# Mutations at a nanobody interface with a phage head morphogenesis protein

The target was the phage head morphogenesis domain-containing protein from Lactobacillus equicursoris.

Target sequence: MFNSKRLIRTEAAHLANQAKIDRWKAREVKYYRYVAVLDNRTSRICRSLNEKIFEVAKAQIGKNFPPMHPFCRSVASIFQLIMKIGSQNKHIRGTKEYNDVVKAAHNPDSKRYGMLPSYFTISLEEIAEIVYRESSPEKISQRFFYIDAGKKIGMYSWAKNNKFYTTSRIKVHMAKDGRYHCVPAQPKDWNGDKNG

Starting nanobody, numbered sequentially: EVQLVESGGGLVQAGGSLRLSCVASGIGSSLKFAAWYRQPPGNERDWVATIYKGTTDYADSVKGRFTVSRDNAKNTLYLQMNSLEPEDTATYYCWDFLLRIWGQGTLVTVSS

Folding the sequences together gives this model.
């Protein structure tokens, strides 16, 4: 009888977590973070997975998604991969944030004097889709990473001459909480003034 | 041609709740990557909430009180507003990041 209770609790936890994984997949959530309770009772496997980021699409209960064992105290939480709109708008023409940066670039008293911002020619949704598609657990764990979109995404502003050059490259700046913003980056084969 | 139409605004007592809707009509509308903004009387538009796929983000002033959601079948964006305060009084707008368009707005007035 008490073995049946233990089996029922284990299966209920498995079913609940499988339902969570399924809901995250349906909502197109890409990442989760494994969170262990760290104390002298923490199992070796839970300790080794703590704070790691995983793809929801590859989640396997007992392998990289809790429970790892009976009475496992670990949880998985969504790792939010979402754009910081205010920071992103600094690189989108027609926004207040962009206009403020341009204004500062024309102000001789500003630290940004002569430093025109790079800007995207694709929408915020298109930027978000590129980041969603091209990211990985390894990339989003860094302070920044690059994506080559394989097509023109915007204009890179070279600070030395304030000229704009087409680019397919995106620099993605990551915060620890998974929020990000992007900047058009120096073209791969770009050679300074030669293209200007 | 695409239009965004907000609705659900009105007069509500402090502590009350409202649910705003934004319906996208026309070919090409998505509300897939979308936001709510608000414009208090005499002030600039302020960001309120953003939704993209399974992730959401909120301005600090509304965290825990407001919830943004989307109904894919109805192509409708929602903003559930709870524990309303007089400072929430504003015209609320939805924004589509793909199409870069605004709705006409819906007025929310929170009385003390």
């Amino acid at each position: 009888m008490f073995n049946s209770k233990r089996l029922i609790r284990t299966e209920a936890a498995h079913l609940a977590n499988q339902a969570k994984i399924d809901r995250w997949k349906a909502r197109e959530v890409k990442y989760y973070r494994y969170v262990a309770v760290l104390d002298n009772r923490t199992s070796r496997i839970c300790r080794s997975l703590n704070e790691k980021i995983f793809e929801v699409a590859k989640a396997q209960i007992g392998k990289n998604f809790p429970p790892m064992h009976p009475f496992c105290r670990s949880v998985a939480s969504i790792f939010q991969l979402i754009m910081k709109i205010g920071s992103q708008n600094k690189h989108i023409r027609g926004t207040k944030e962009y206009n403020d940066v341009v204004k500062a670039a024309h102000n001789p008293d500003s630290k940004r004097y002569g430093m025109l911002p790079s800007y995207f020619t694709i929408s915020l949704e298109e930027i978000a889709e590129i980041v969603y598609r091209e990211s990985s657990p390894e990339k989003i764990s860094q302070r920044f990473f690059y994506i080559d979109a394989g097509k023109k995404i915007g204009m890179y502003s070279w600070a030395k001459n304030n000229k704009f050059y087409t680019t397919s490259r995106i620099k993605v700046h990551m915060a620890k909480d998974g929020r990000y913003h992007c900047v058009p980056a120096q073209p791969k084969d770009w050679n300074g003034d030669k293209n200007g | 041609e695409v239009q965004l139409v907000e609705s659900g605004g009105g007069l509500v007592q402090a502590g009350g709740s409202l649910r705003l809707s934004c319906v996208a009509s026309g070919i090409g509308s998505s509300l897939k990557f979308a936001a709510w903004y608000r414009q208090p009387p005499g002030n600039e538009r302020d960001w309120v909430a953003t939704i993209y796929k399974g992730t959401t983000d909120y301005a600090d002033s509304v965290k825990g009180r407001f919830t943004v959601s989307r109904d894919n079948a109805k192509n409708t964006l929602y903003l559930q507003m709870n524990s309303l305060e007089p400072e929430d009084t504003a015209t609320y707008y939805c924004w589509d990041f793909l199409l870069r368009i605004w709705g006409q707005g819906t007025l929310v007035t929170v009385s003390s």

All structures and binding outcomes described here were predicted, and none was measured experimentally.

## The CDR2 edge and the target's acidic patch

The first mutant combined Y52F, G54R and L98R, and its predicted binding was stronger than the starting design's. In CDR2, Phe52 kept the packing on target Ala128 and Glu129 but lost the hydrogen bond to Glu129. Arg54 traded glycine's backbone hydrogen bond with target Arg27 for a salt bridge to Glu28, which binder Lys53 gave up. In CDR3, Arg98 added a salt bridge to the packing leucine had made on target Glu125. Better charge pairing plausibly helped, and this mutant became the incumbent.

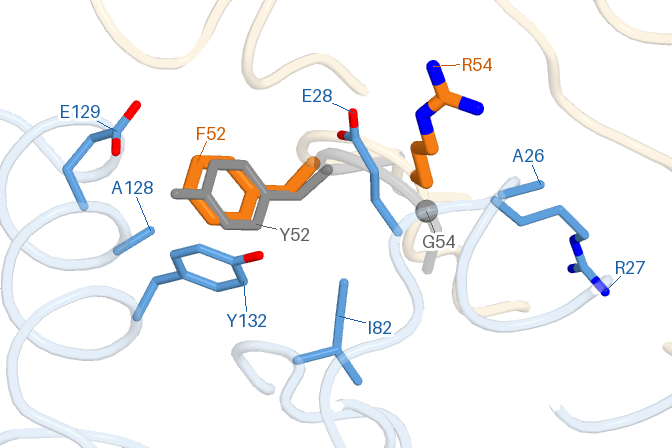
Y52F and G54R near target Arg27, Glu28, Ala128 and Glu129, with old side chains gray, new ones orange and target residues blue. The close-ups each come from a single predicted structure, whose polar contacts are dashed; the description keeps to bonds found in a majority of the models.

K53R with D57S outperformed the incumbent in silico. Like lysine, Arg53 paired with target Glu129 and lay against Tyr132. Ser57 still touched target Ile82 but lost the salt bridge to Arg179, while binder Lys63 no longer sat near that like charge. Either the arginine or reduced repulsion may have helped, and both mutations were carried forward.

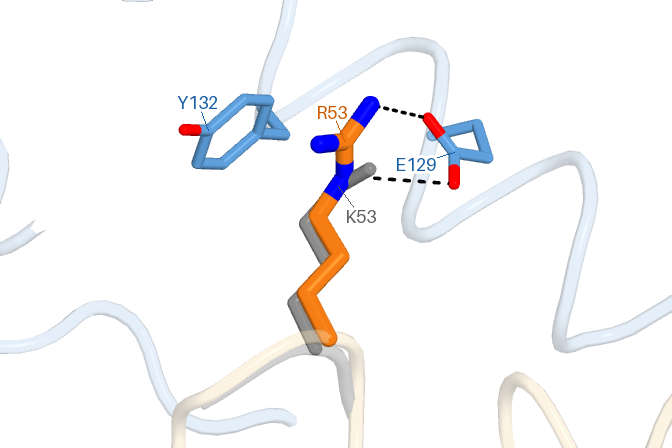
K53R beside target Glu129 and Tyr132.

T55S with F97V left predicted binding about the same. Ser55 kept target Gln80, reached Ile82 and hydrogen-bonded to the Leu81 backbone, while the smaller Val97 held target Leu124 but lost Ile85. Binder Arg54 exchanged its salt bridge with target Glu28 for a hydrogen bond to the Arg27 backbone. Gains and losses apparently cancelled, and the incumbent stayed.

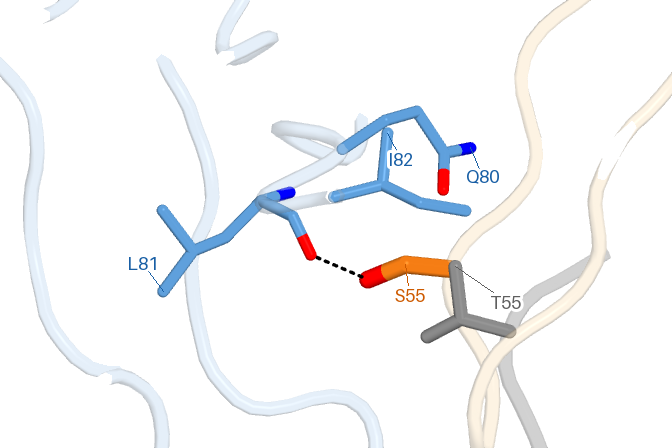
T55S beside target Gln80, Leu81 and Ile82.

## CDR1 and CDR3 around target Glu125

The mutant carrying S30H, K32Y and R54K roughly matched the incumbent in silico and was not adopted. Binder Ser30 had only grazed target Glu125, and histidine found no lasting contact. Tyr32 rested on Glu125 as lysine had, and Lys54 touched target Glu28 without arginine's salt bridge, suggesting that this bridge was dispensable here.

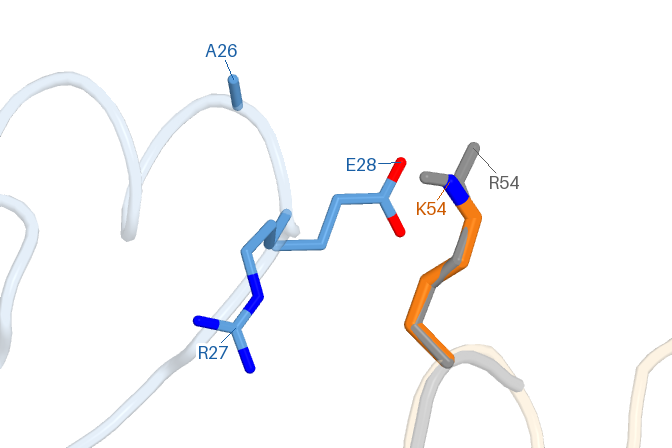
R54K beside target Ala26, Arg27 and Glu28.

S30K, K32Y and F97I were together predicted to impair binding severely. The nanobody could no longer be placed reliably, so its new contacts were unknown. Isoleucine may have fitted target Ile85 and Leu124 less well than the Phe97 ring. However, both Val97 and Tyr32 had been tolerated earlier, which left the cause unresolved.

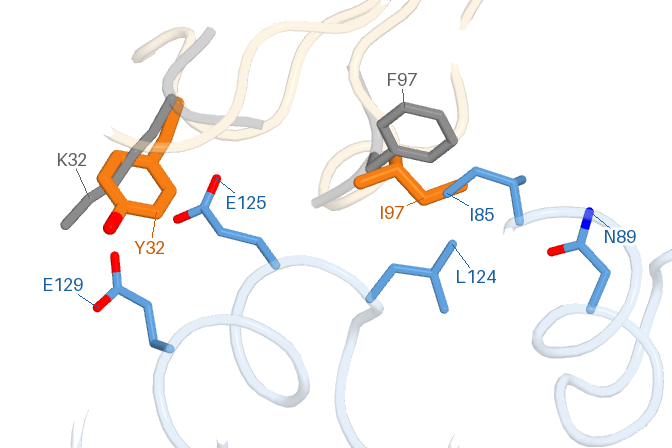
F97I and K32Y laid onto the earlier design's pose, near target Ile85, Leu124 and Glu125.

Predicted binding was far weaker with S30D, R53K and R100M, and no dependable binding mode emerged. Binder Arg100 had hydrogen-bonded to the backbone of target Arg93, a role methionine's side chain is poorly suited to, and Asp30 may have been repelled by target Glu125. Lys53 seemed a less likely cause, having paired with target Glu129 in earlier designs.

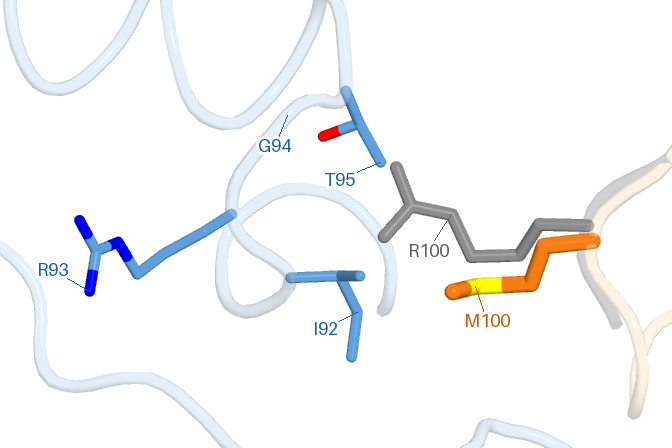
R100M laid onto the earlier design's pose, near target Ile92, Arg93, Gly94 and Thr95.

R98N with R100W underperformed the incumbent by a wide margin in silico, leaving the complex uncertain. Neutral Asn98 could not reproduce the salt bridge to target Glu125, and bulky Trp100 was probably a poor substitute at the target Arg93 backbone. Either loss could have been responsible.

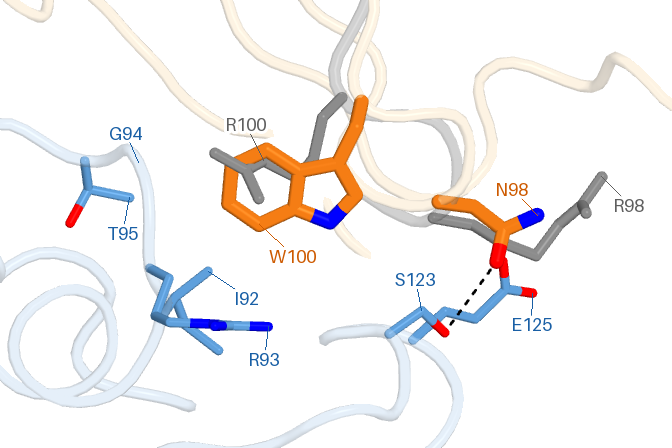
R100W and R98N near target Arg93, Ser123 and Glu125.

The combination of S30A, T56I and F97V was predicted to diminish binding sharply and gave no trustworthy placement. The old contacts did not explain this well: binder Ser30 and Thr56 had only brushed target Glu125 and Gln80, respectively, and Val97 had been tolerated alongside T55S.

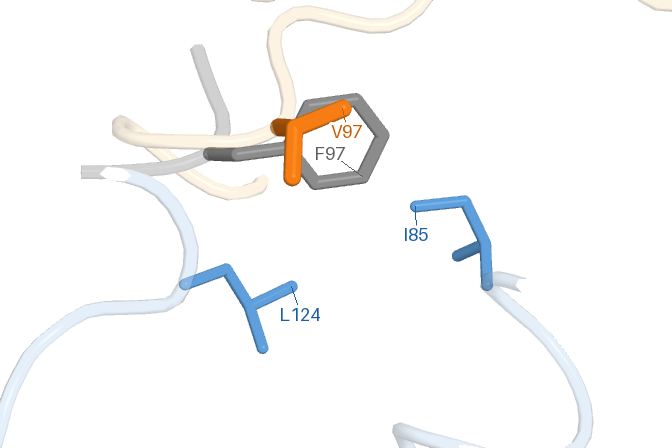
F97V beside target Ile85 and Leu124.

## Polar contacts at target Glu129, Arg179 and Arg93

F52Y, S57D and L99F were predicted to boost binding, and this mutant became the incumbent. The restored Tyr52 kept phenylalanine's packing and added hydrogen bonds to the target backbone at Ala128 and Glu129 and to the Glu129 side chain. The restored Asp57 stayed on target Ile82 and regained the salt bridge to Arg179. Binder position 99 made no persistent contact as either residue. The recovered polar contacts offered the simplest explanation, although an indirect effect of Phe99 could not be excluded.

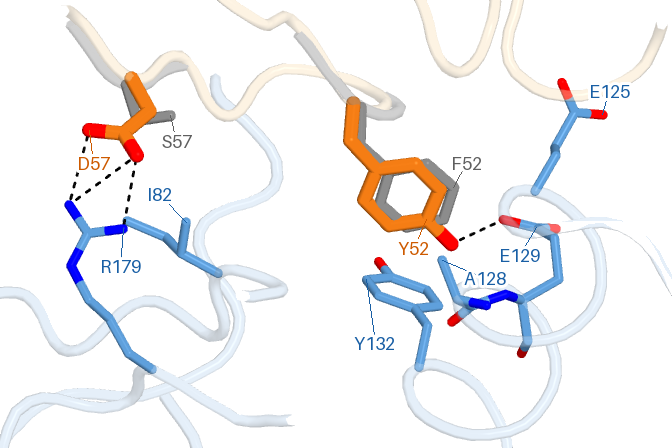
F52Y and S57D near target Ile82, Ala128, Glu129 and Arg179.

Against this new incumbent, R98D with R100S had much weaker predicted binding and no well-defined orientation. Arg98 had lain against target Glu125, so aspartate probably brought like charges together. Ser100 was likely too short to reach the target Arg93 backbone.

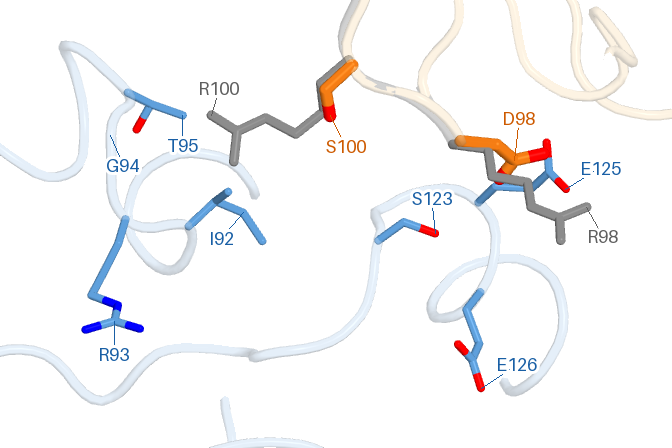
R98D and R100S laid onto the earlier design's pose, near target Arg93, Glu125 and Glu126.

## The hydrophobic patch and its charged rim

The K32Q, F33L and R53H mutant greatly underperformed in silico, and its position on the target was unresolved. Binder Lys32 and Arg53 had both formed salt bridges with target Glu129, which glutamine and a mostly neutral histidine were unlikely to replace. Phe33 had spanned target Met83, Ile85, Leu124, Glu125 and Ala128, a largely nonpolar surface that leucine may have covered less fully.

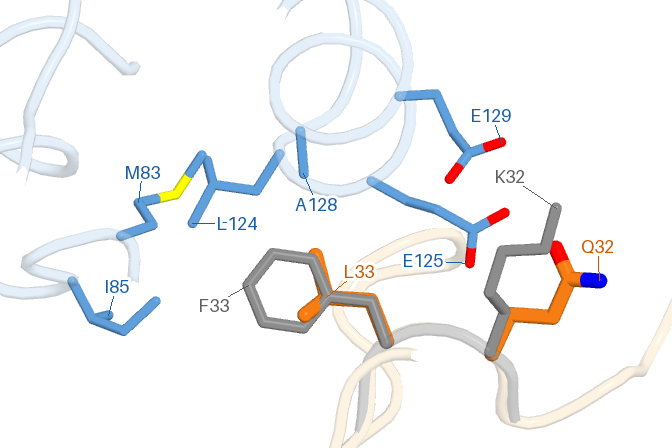
F33L and K32Q laid onto the earlier design's pose, near target Met83, Ile85, Leu124 and Glu129.

Y52R with F97I was predicted to impair binding heavily, and no reliable complex was obtained. Arginine might have complemented target Glu129 in charge, but it lacked the ring that both Tyr52 and Phe52 had set against target Ala128 and Glu129. Ile97 also removed a ring from target Ile85 and Leu124, so poorer packing at either site was plausible.

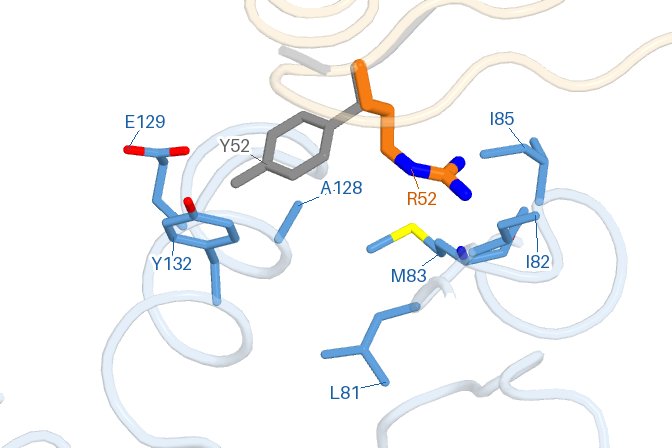
Y52R laid onto the earlier design's pose, near target Ala128, Glu129 and Tyr132.

With T56R, D57N and R98M, predicted binding was far weaker and the docking uncertain. Asn57 lacked the charge that had paired with target Arg179, and Met98 removed a positive charge beside target Glu125. Earlier designs had accommodated neutral residues at both positions, so the large Arg56, replacing a threonine that only skimmed target Ile82, may also have contributed.

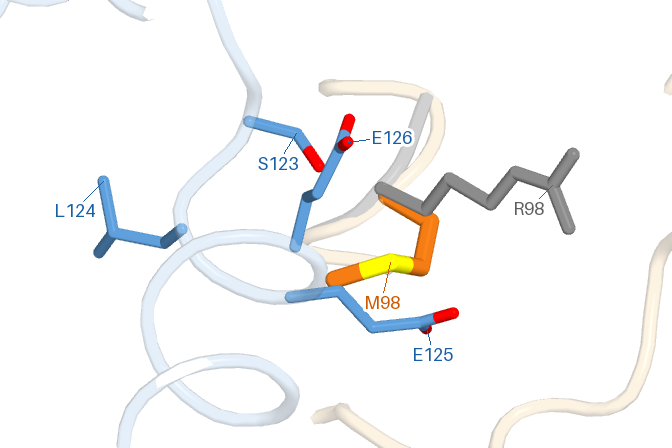
R98M laid onto the earlier design's pose, near target Ser123, Leu124, Glu125 and Glu126.

R53S, R54S and F97L were predicted to diminish binding greatly, with no settled arrangement of the chains. The serines could not supply the arginines' salt bridges to target Glu129 and Glu28, and Ser53 probably fell short of target Tyr132. Any cost of Leu97 at target Ile85 and Leu124 could not be separated from these losses.

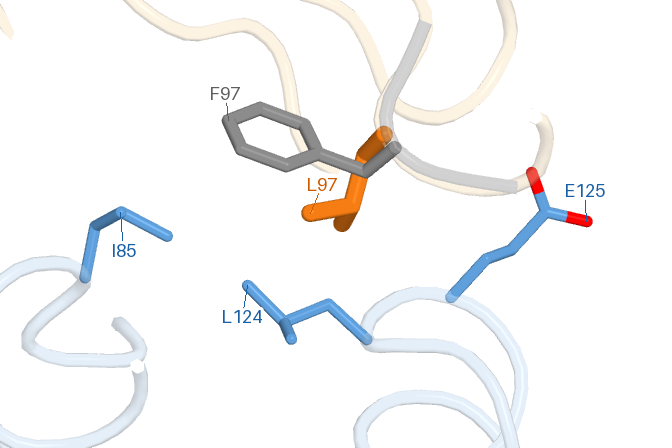
F97L laid onto the earlier design's pose, near target Ile85, Leu124 and Glu125.

A mutant bearing Y52V, T55S and F97E underperformed badly in silico and could not be positioned with confidence. Val52 lacked the ring and hydroxyl that had engaged target Ala128 and Glu129, while Glu97 would have set a charge against nonpolar target Ile85 and Leu124. Both seemed likelier causes than the previously tolerated Ser55.

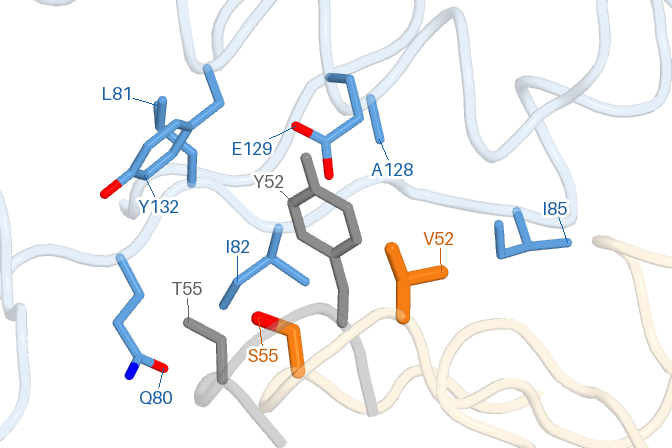
Y52V and T55S near target Gln80, Ile82, Ala128 and Glu129.

F33V, R98T and R100E gave much weaker predicted binding and no dependable geometry. Val33 probably left part of the target patch around Met83, Ile85 and Leu124 uncovered. The other mutations removed the arginines that had met target Glu125 and the Arg93 backbone, making CDR3 more negative beside an acidic surface.

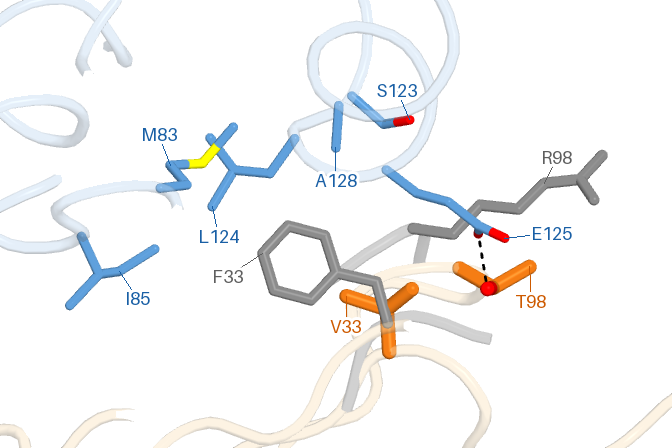
F33V and R98T near target Met83, Ile85, Leu124 and Glu125.

Together, K32E, Y52D and R100G were predicted to impair binding drastically, and the interface was left undefined. Glu32 and Asp52 put acids where lysine and tyrosine had bonded to target Glu129, which probably caused repulsion. Gly100 had no side chain to offer the target Arg93 backbone.

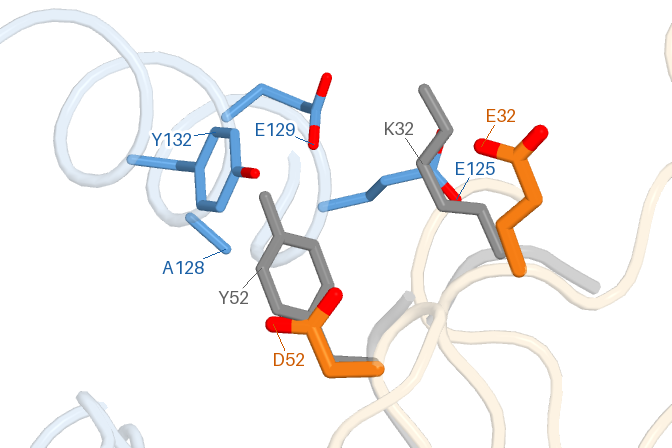
Y52D and K32E laid onto the earlier design's pose, near target Glu125, Ala128, Glu129 and Tyr132.

## The interface as a whole

The best design was the incumbent established by F52Y, S57D and L99F. With positions 52 and 57 restored, it differed from the start by K53R, G54R, L98R and L99F. Its predicted binding was far stronger than the starting design's, and its interface was modelled with confidence.

Final sequence: EVQLVESGGGLVQAGGSLRLSCVASGIGSSLKFAAWYRQPPGNERDWVATIYRRTTDYADSVKGRFTVSRDNAKNTLYLQMNSLEPEDTATYYCWDFRFRIWGQGTLVTVSS

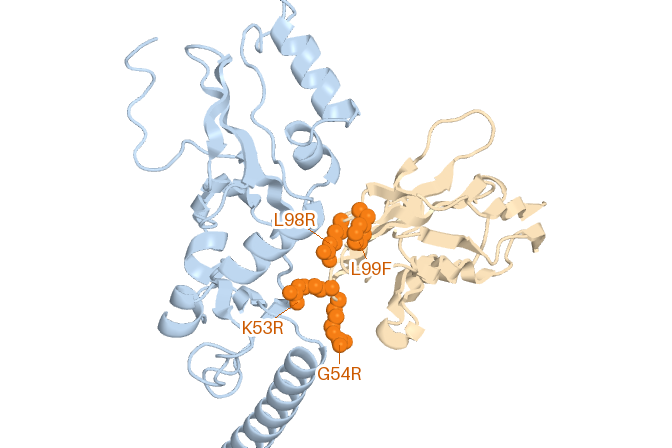
The whole final complex, with the target pale blue, the binder pale orange and side chains that differ from the start as orange spheres.

Because mutations always came in groups, preferences at single positions remained inferences. The predictions favored aromatic residues on the target's nonpolar surface: binder Phe33 and Phe97 over target Ile85 and Leu124, and Tyr52 against target Ala128 and Glu129, where phenylalanine also served. Around these they favored long, positive side chains, with binder Lys32 and Arg53 at target Glu129, Arg54 at target Glu28 and Arg98 at target Glu125. Binder Arg100 bonded to the target Arg93 backbone, and every mutant that replaced it fared far worse. An acid suited binder position 57, opposite target Arg179, although serine was accommodated, and threonine or serine fitted at binder position 55.

The predictions disfavored combinations that shrank binder Phe33, removed the ring at position 52, stripped the CDR2 or CDR3 arginines, or placed acids near target Glu125, Glu129 or the hydrophobic patch.